Student: The target is a DUF1798 domain-containing protein from Bacilli: MNNVHQLTKRLKKILNELCVRYHNSDPPENKRDPQYFSYVKEVTAPIFSLLDEWEQACLLAIENRSINVFPAQIQSTKENMELIIMHSYYIDIRKKRYMSYIQSIEFVFNQIMDH

The starting design is an 81-residue minibinder: NNPLRDFLDLYKSILSSRQQRLGEYKAALAAAPGGSPLAKDLRKAIKKLTGLIVDVKDDVANTKEDAAAMDEIIAAQEANN

A model of the two together, with the target as the first chain:
Amino acid sequence: MNNVHQLTKRLKKILNELCVRYHNSDPPENKRDPQYFSYVKEVTAPIFSLLDEWEQACLLAIENRSINVFPAQIQSTKENMELIIMHSYYIDIRKKRYMSYIQSIEFVFNQIMDH
Amino acid sequence: NNPLRDFLDLYKSILSSRQQRLGEYKAALAAAPGGSPLAKDLRKAIKKLTGLIVDVKDDVANTKEDAAAMDEIIAAQEANN
């Protein structure tokens, strides 16, 4: 029931792993390769599923006043995570934009964990 | 099945969500007392969100081009099978 902290800890670990991938990997040679996209979709599907579970848990926790964040912060963080997942595998945006998403996500995760 | 269409749909969904949120922030700013801390925060949020909308519009445009190119690749592969 009150598993928002556990889900957030799992997502923080994944966020760090995605960030390591972004900094240590090259972009795909052919971003239009259907086989590369199928690989990305397969390996990221569990992350998208976890993110959906996290969002629902957070919205319930907000309704129950268990955490001190706004629903718009949860929605924005989910969107930023979705973008980070894709940009970590395609490495197709500049580092400044990428790290801006990381910082925004970490801010909300830390607010949730500090409650 | 063109899997880049799933990414395109994702980016379009994020764009739509951000555009709706921008409209909500602008309406809230219009109702906020001038010079209030709320009005200041809303202006900052609107500026940041506008930049984020531009960024994701680029993601949509680039992915749309890539998805169209992938459609042609998949069609050619299916014609050879």

How does it sit?

Tutor: Two binder helices meet the target. On the first, Pro3, Leu4, Phe7, Leu10, Tyr11 and Ile14 cover a largely hydrophobic strip that includes target Phe37, Phe48, Leu83 and Met86. Binder Ser17, Arg18 and Arg21 then cluster around target Glu79. On the second helix, Asp55 and Asp59 pair with target Arg97, and Asp66 with target Lys31 and Arg32. All structures and outcomes here are computed predictions, plausible but not checked by measurement.

Student: With that design as the template, what does Pro3Trp/Tyr11Asn do?

Tutor: It comes out far behind in the prediction. Trp3 rests on target Phe37, as proline does. But where Tyr11 lies against target Leu83 and Met86, Asn11 only grazes Leu83, and binder Leu10 loses target Phe48. A small polar side chain probably covers this greasy patch poorly, though the bulky tryptophan may share the blame.

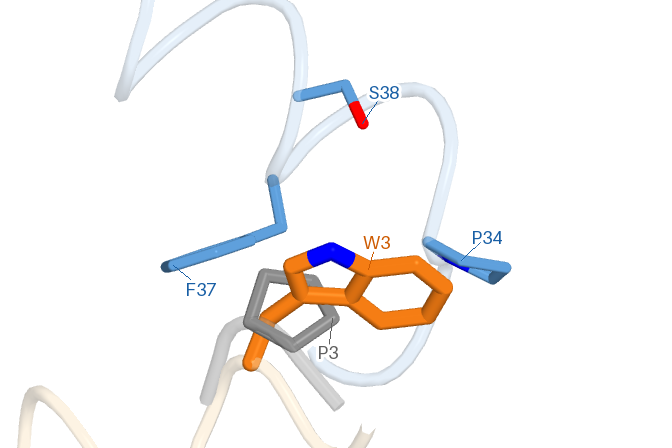
Pro3Trp beside target Pro34, Phe37 and Ser38, with the old side chain gray, the new one orange and target residues blue. Throughout, dashed lines are the polar contacts of just the one model drawn; a bond that most other predictions lack is treated as absent in the text.

Student: What about Ile14Leu/Asp66Glu?

Tutor: That candidate falls far behind, with no reliable placement on the target. In the template, Ile14 fits against target Glu79 and Leu83, while Asp66 forms its salt bridges. Both substitutions keep the chemistry, so branching or reach may matter.

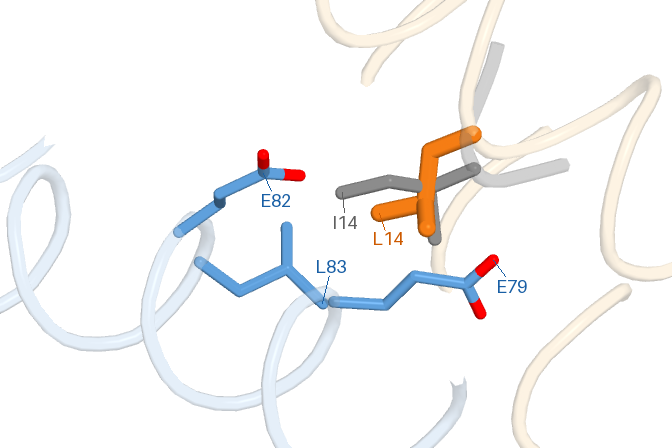
Ile14Leu with target Glu79, Glu82 and Leu83.

Student: And Tyr25Phe/Asp59Gly?

Tutor: The prediction puts it far behind and finds no convincing binding mode. Binder Tyr25 has no stable target contact in the template, which makes Asp59Gly the likelier cause: glycine gives up the salt bridge to target Arg97 and tends to loosen a helix.

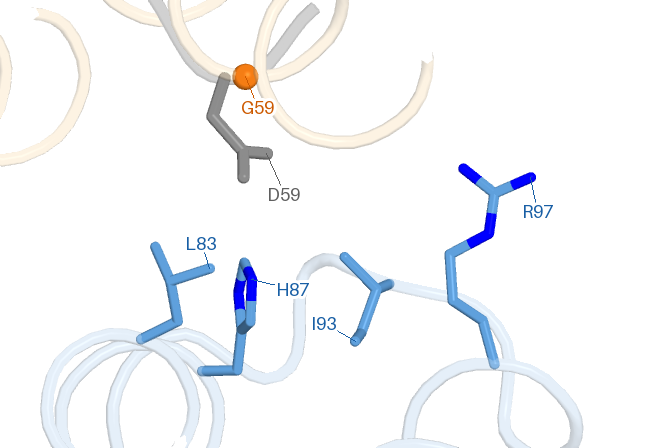
Asp59Gly with target His87 and Arg97.

Student: How does Ser17Gly/Arg21Gln fare?

Tutor: It comes out behind. Binder Ser17 hydrogen-bonds to target Gln75 and Glu79, and Arg21 bonds to Gln75 and pairs with Glu79's charge. Neither replacement keeps a lasting contact. Other contacts rearrange too, but losing this polar network is a plausible cost.

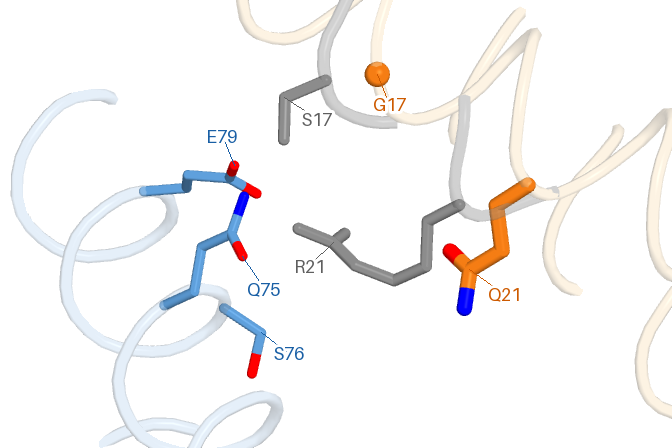
Ser17Gly/Arg21Gln with target Gln75, Ser76 and Glu79.

Student: What happens with Arg21Glu/Asp55Arg?

Tutor: It lands far behind, and its position is uncertain. Each substitution reverses a charge in a salt bridge. In the template's arrangement, Glu21 would face target Glu79 and Arg55 would face target Arg97, presumably turning attraction into repulsion.

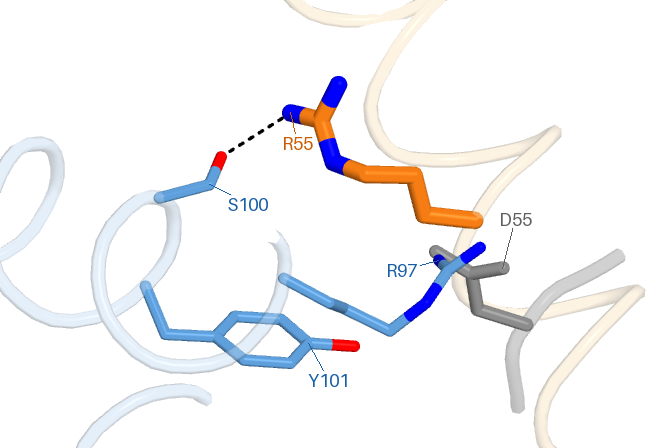
Asp55Arg with target Arg97, Ser100 and Tyr101.

Student: And Ser17Met/Arg18Asn?

Tutor: This comes out far behind, with no dependable pose. Methionine lacks serine's hydrogen-bonding hydroxyl. Asparagine is shorter than Arg18 and uncharged, so it cannot reproduce the salt bridge to target Glu79 and may not reach target Asn80.

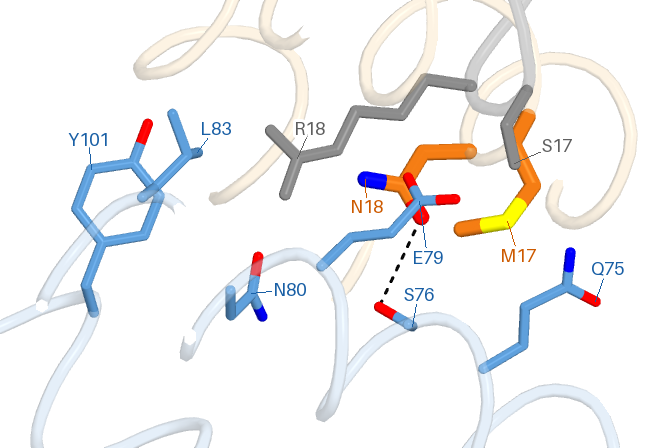
Ser17Met/Arg18Asn with target Gln75, Glu79 and Asn80.

Student: What does Asp66Leu/Met70Ile give?

Tutor: A candidate far behind the template, which the prediction cannot place with confidence. Leucine offers no charge to target Lys31 and Arg32. Branched isoleucine may also fit less well than flexible Met70 against target Arg32 and Pro34.

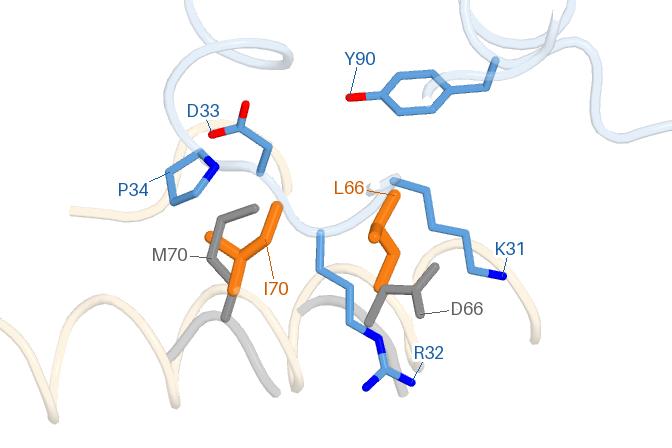
Asp66Leu/Met70Ile with target Lys31, Arg32 and Pro34.

Student: How about Arg21Pro/Asp66Glu?

Tutor: It trails by a wide margin and has no settled pose. Proline removes Arg21's bonds to target Gln75 and Glu79 and is likely to distort the first helix. That could be enough, so we learn little about Glu66.

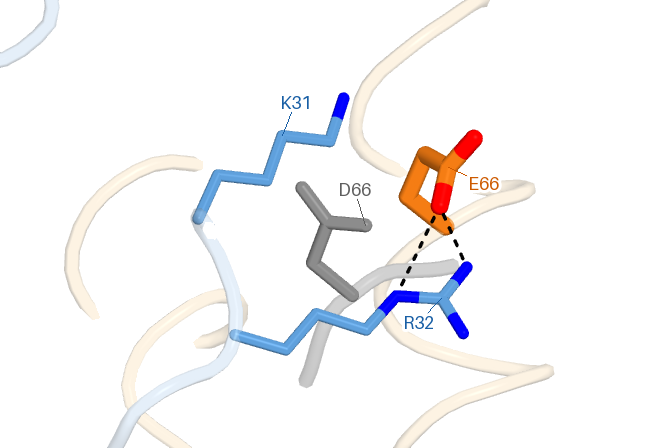
Asp66Glu with target Lys31 and Arg32.

Student: And Asp6Glu/Asp66Leu?

Tutor: It comes out far behind, without a trustworthy placement. Glu6 keeps the charge that pairs Asp6 with target Lys41, whereas Leu66 drops the charge facing target Lys31 and Arg32. The leucine is the stronger suspect.

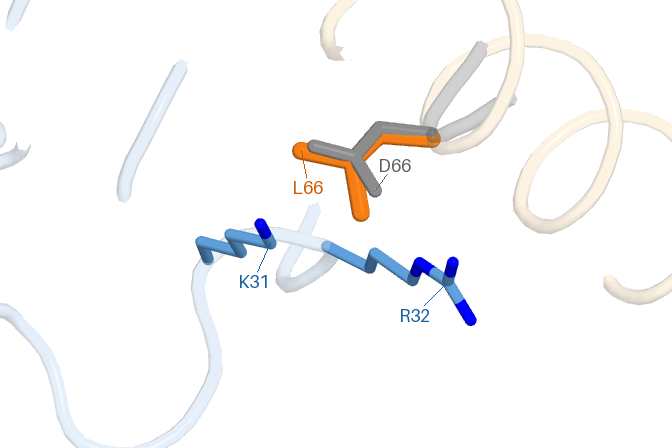
Asp66Leu with target Lys31 and Arg32, the variant laid onto the earlier design's pose.

Student: What of Arg18Lys/Asp66Leu?

Tutor: Far behind in the prediction, though here the contacts can be read. Lys18 keeps the salt bridge to target Glu79 but not the hydrogen bond to Asn80. Leu66 still touches target Lys31 and Arg32, without salt bridges, which suggests that touching this basic loop is not enough.

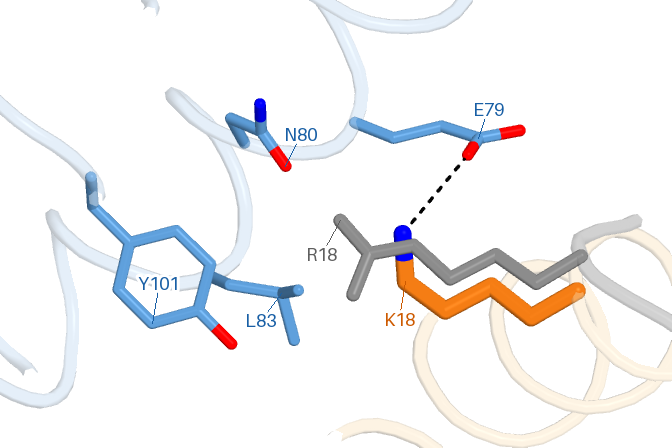
Arg18Lys with target Glu79, Asn80 and Leu83.

Student: What does Leu4Met/Ile74Leu do?

Tutor: It comes out ahead and becomes the template. Leu4 sits on target Phe37, whereas Met4 only brushes Phe37 and Lys31. Leu74 loses isoleucine's faint contact with target Pro34. These contacts don't explain the gain. A small reseating might, since binder Leu10 now reaches target Met86, and Tyr11 reaches target His87.

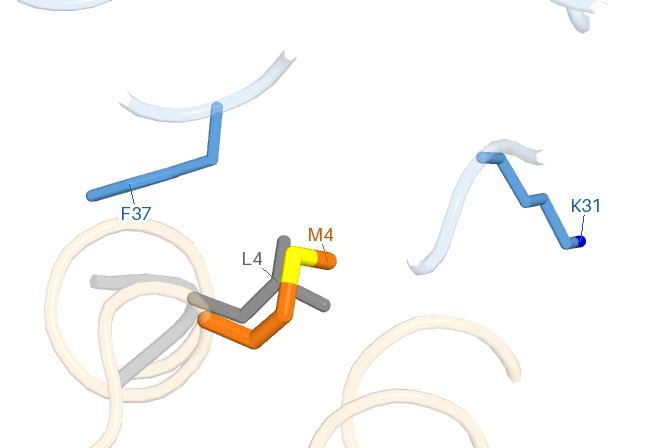
Leu4Met with target Lys31 and Phe37.

Student: On that template, how does Asp6Glu/Phe7Trp/Ala69Val fare?

Tutor: The prediction places it ahead, so all three substitutions carry forward. Glu6 keeps the salt bridge to target Lys41 and also leans on Phe37. Trp7 retains phenylalanine's contacts with target Phe37, Val40, Met86 and Tyr90, adds Lys41, and hydrogen-bonds to Tyr90. Val69 meets target Arg32, as alanine does. A larger ring with a hydrogen-bond donor seems well suited here, but its share of the gain isn't isolated.

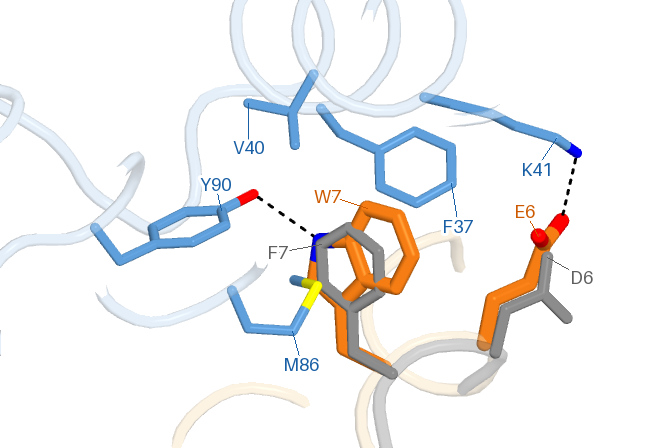
Asp6Glu/Phe7Trp with target Phe37, Val40, Lys41, Met86 and Tyr90.

Student: And Met4Arg/Arg21Lys?

Tutor: This candidate falls behind. Arg4 gains contact with target Phe37 and Tyr90, but binder Trp7 loses its hydrogen bond to that tyrosine. Lys21, though still positive, holds neither target Gln75 nor Glu79. Arginine's longer reach and broad, forked tip may be what position 21 needs.

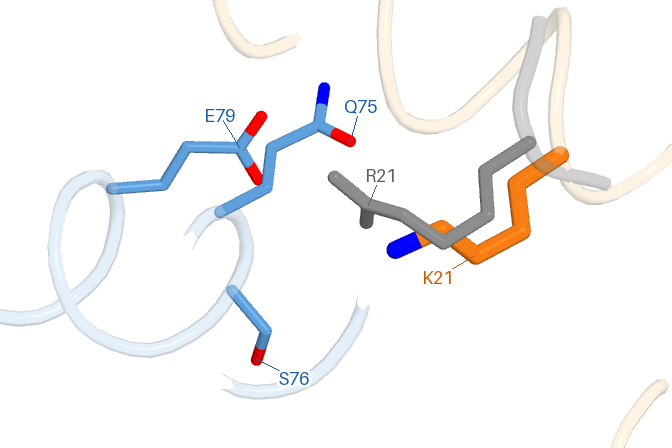
Arg21Lys with target Gln75, Ser76 and Glu79.

Student: What about Arg18Gln/Arg21Met/Met70Ile?

Tutor: It comes out far behind. Both salt bridges to target Glu79 vanish: Gln18 has no steady partner, and Met21 lies on target Ala72 and Ser76 instead. Ile70 keeps target Arg32 but loses Pro34. The binder shifts, and its Trp7 loses contacts, perhaps because the positive charges help align the whole helix.

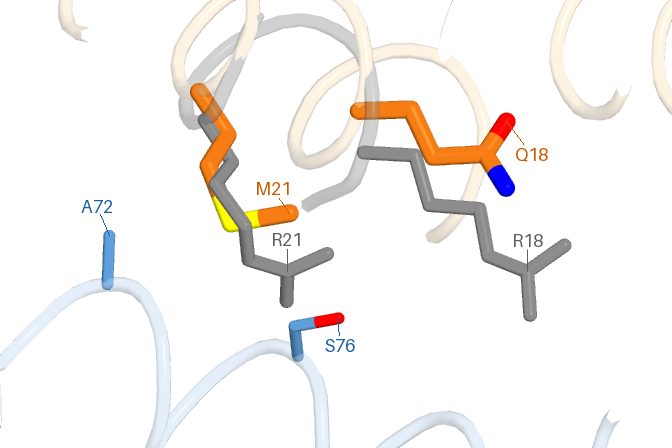
Arg18Gln/Arg21Met with target Ala72 and Ser76, the old binder laid onto the new pose.

Student: How does Leu10Phe/Arg18Lys do?

Tutor: It comes out ahead and is the new template. Phe10 meets the same target residues as leucine, Phe48, Glu82 and Met86, and its ring may fill the space better. Lys18 gives up the bond to target Asn80 but lies along Glu79 and keeps that salt bridge. Lysine evidently can serve here, which points toward Leu66 as the problem in their earlier pairing.

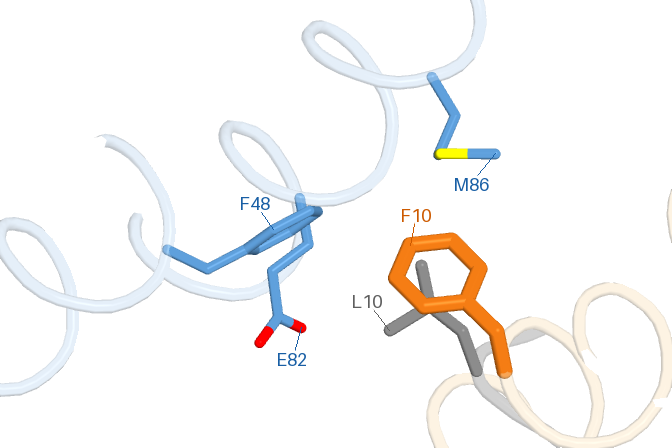
Leu10Phe with target Phe48, Glu82 and Met86.

Student: And Asp59Ser/Asp66Leu?

Tutor: The candidate drops far behind, with no clear pose. In this template, Asp59 hydrogen-bonds to target His87 as well as pairing with Arg97. Neutralizing both it and Asp66 probably releases the second helix from two basic patches at once.

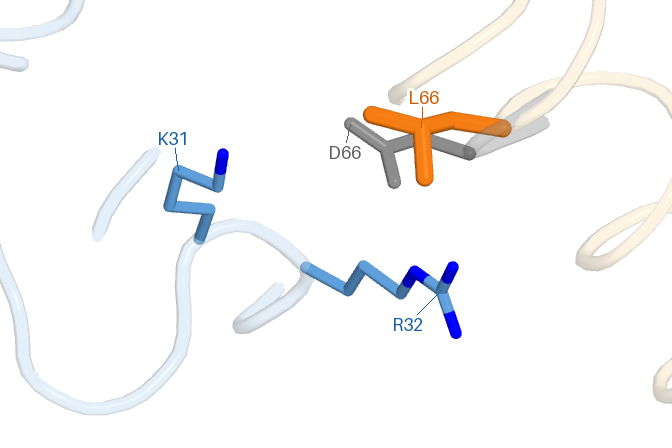
Asp66Leu with target Lys31 and Arg32.

Student: Which design is best overall?

Tutor: The one carrying Leu4Met/Asp6Glu/Phe7Trp/Leu10Phe/Arg18Lys/Ala69Val/Ile74Leu. It comes out far ahead of the start, with a confidently predicted interface.

Its sequence is: NNPMREWLDFYKSILSSKQQRLGEYKAALAAAPGGSPLAKDLRKAIKKLTGLIVDVKDDVANTKEDAAVMDEILAAQEANN

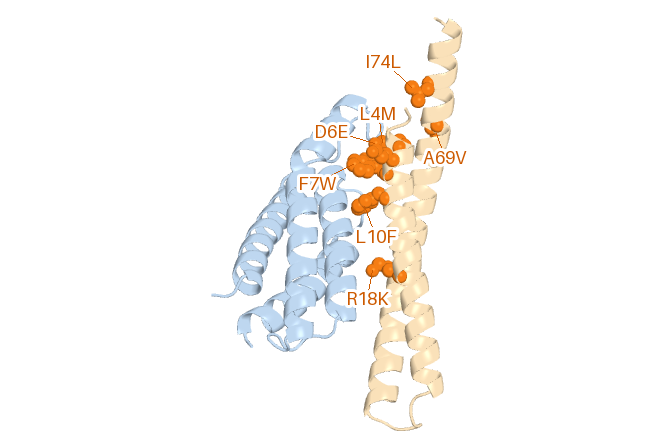
The whole final complex, with the target pale blue, the binder pale orange and side chains that differ from the start as orange spheres.

Student: So what does this target want from a binder?

Tutor: The predictions favor large hydrophobic side chains along the first helix: Trp7 against target Phe37, Met86 and Tyr90, Phe10 against Phe48, and Tyr11 and Ile14 against Leu83. They also favor matched polar partners around that strip. Binder Glu6 pairs with target Lys41, while Ser17, Arg21 and a positive residue at 18 surround target Glu79. On the second helix, Asp55 and Asp59 face target Arg97, and Asp66 faces Lys31 and Arg32.

They argue against reversing or removing those charges, shrinking Tyr11, or putting glycine or proline in the helices. Even similar residues deserve caution, since candidates with Leu14, Lys21 or Glu66 all fall behind. Because every candidate combines substitutions, these preferences for individual positions remain inferences.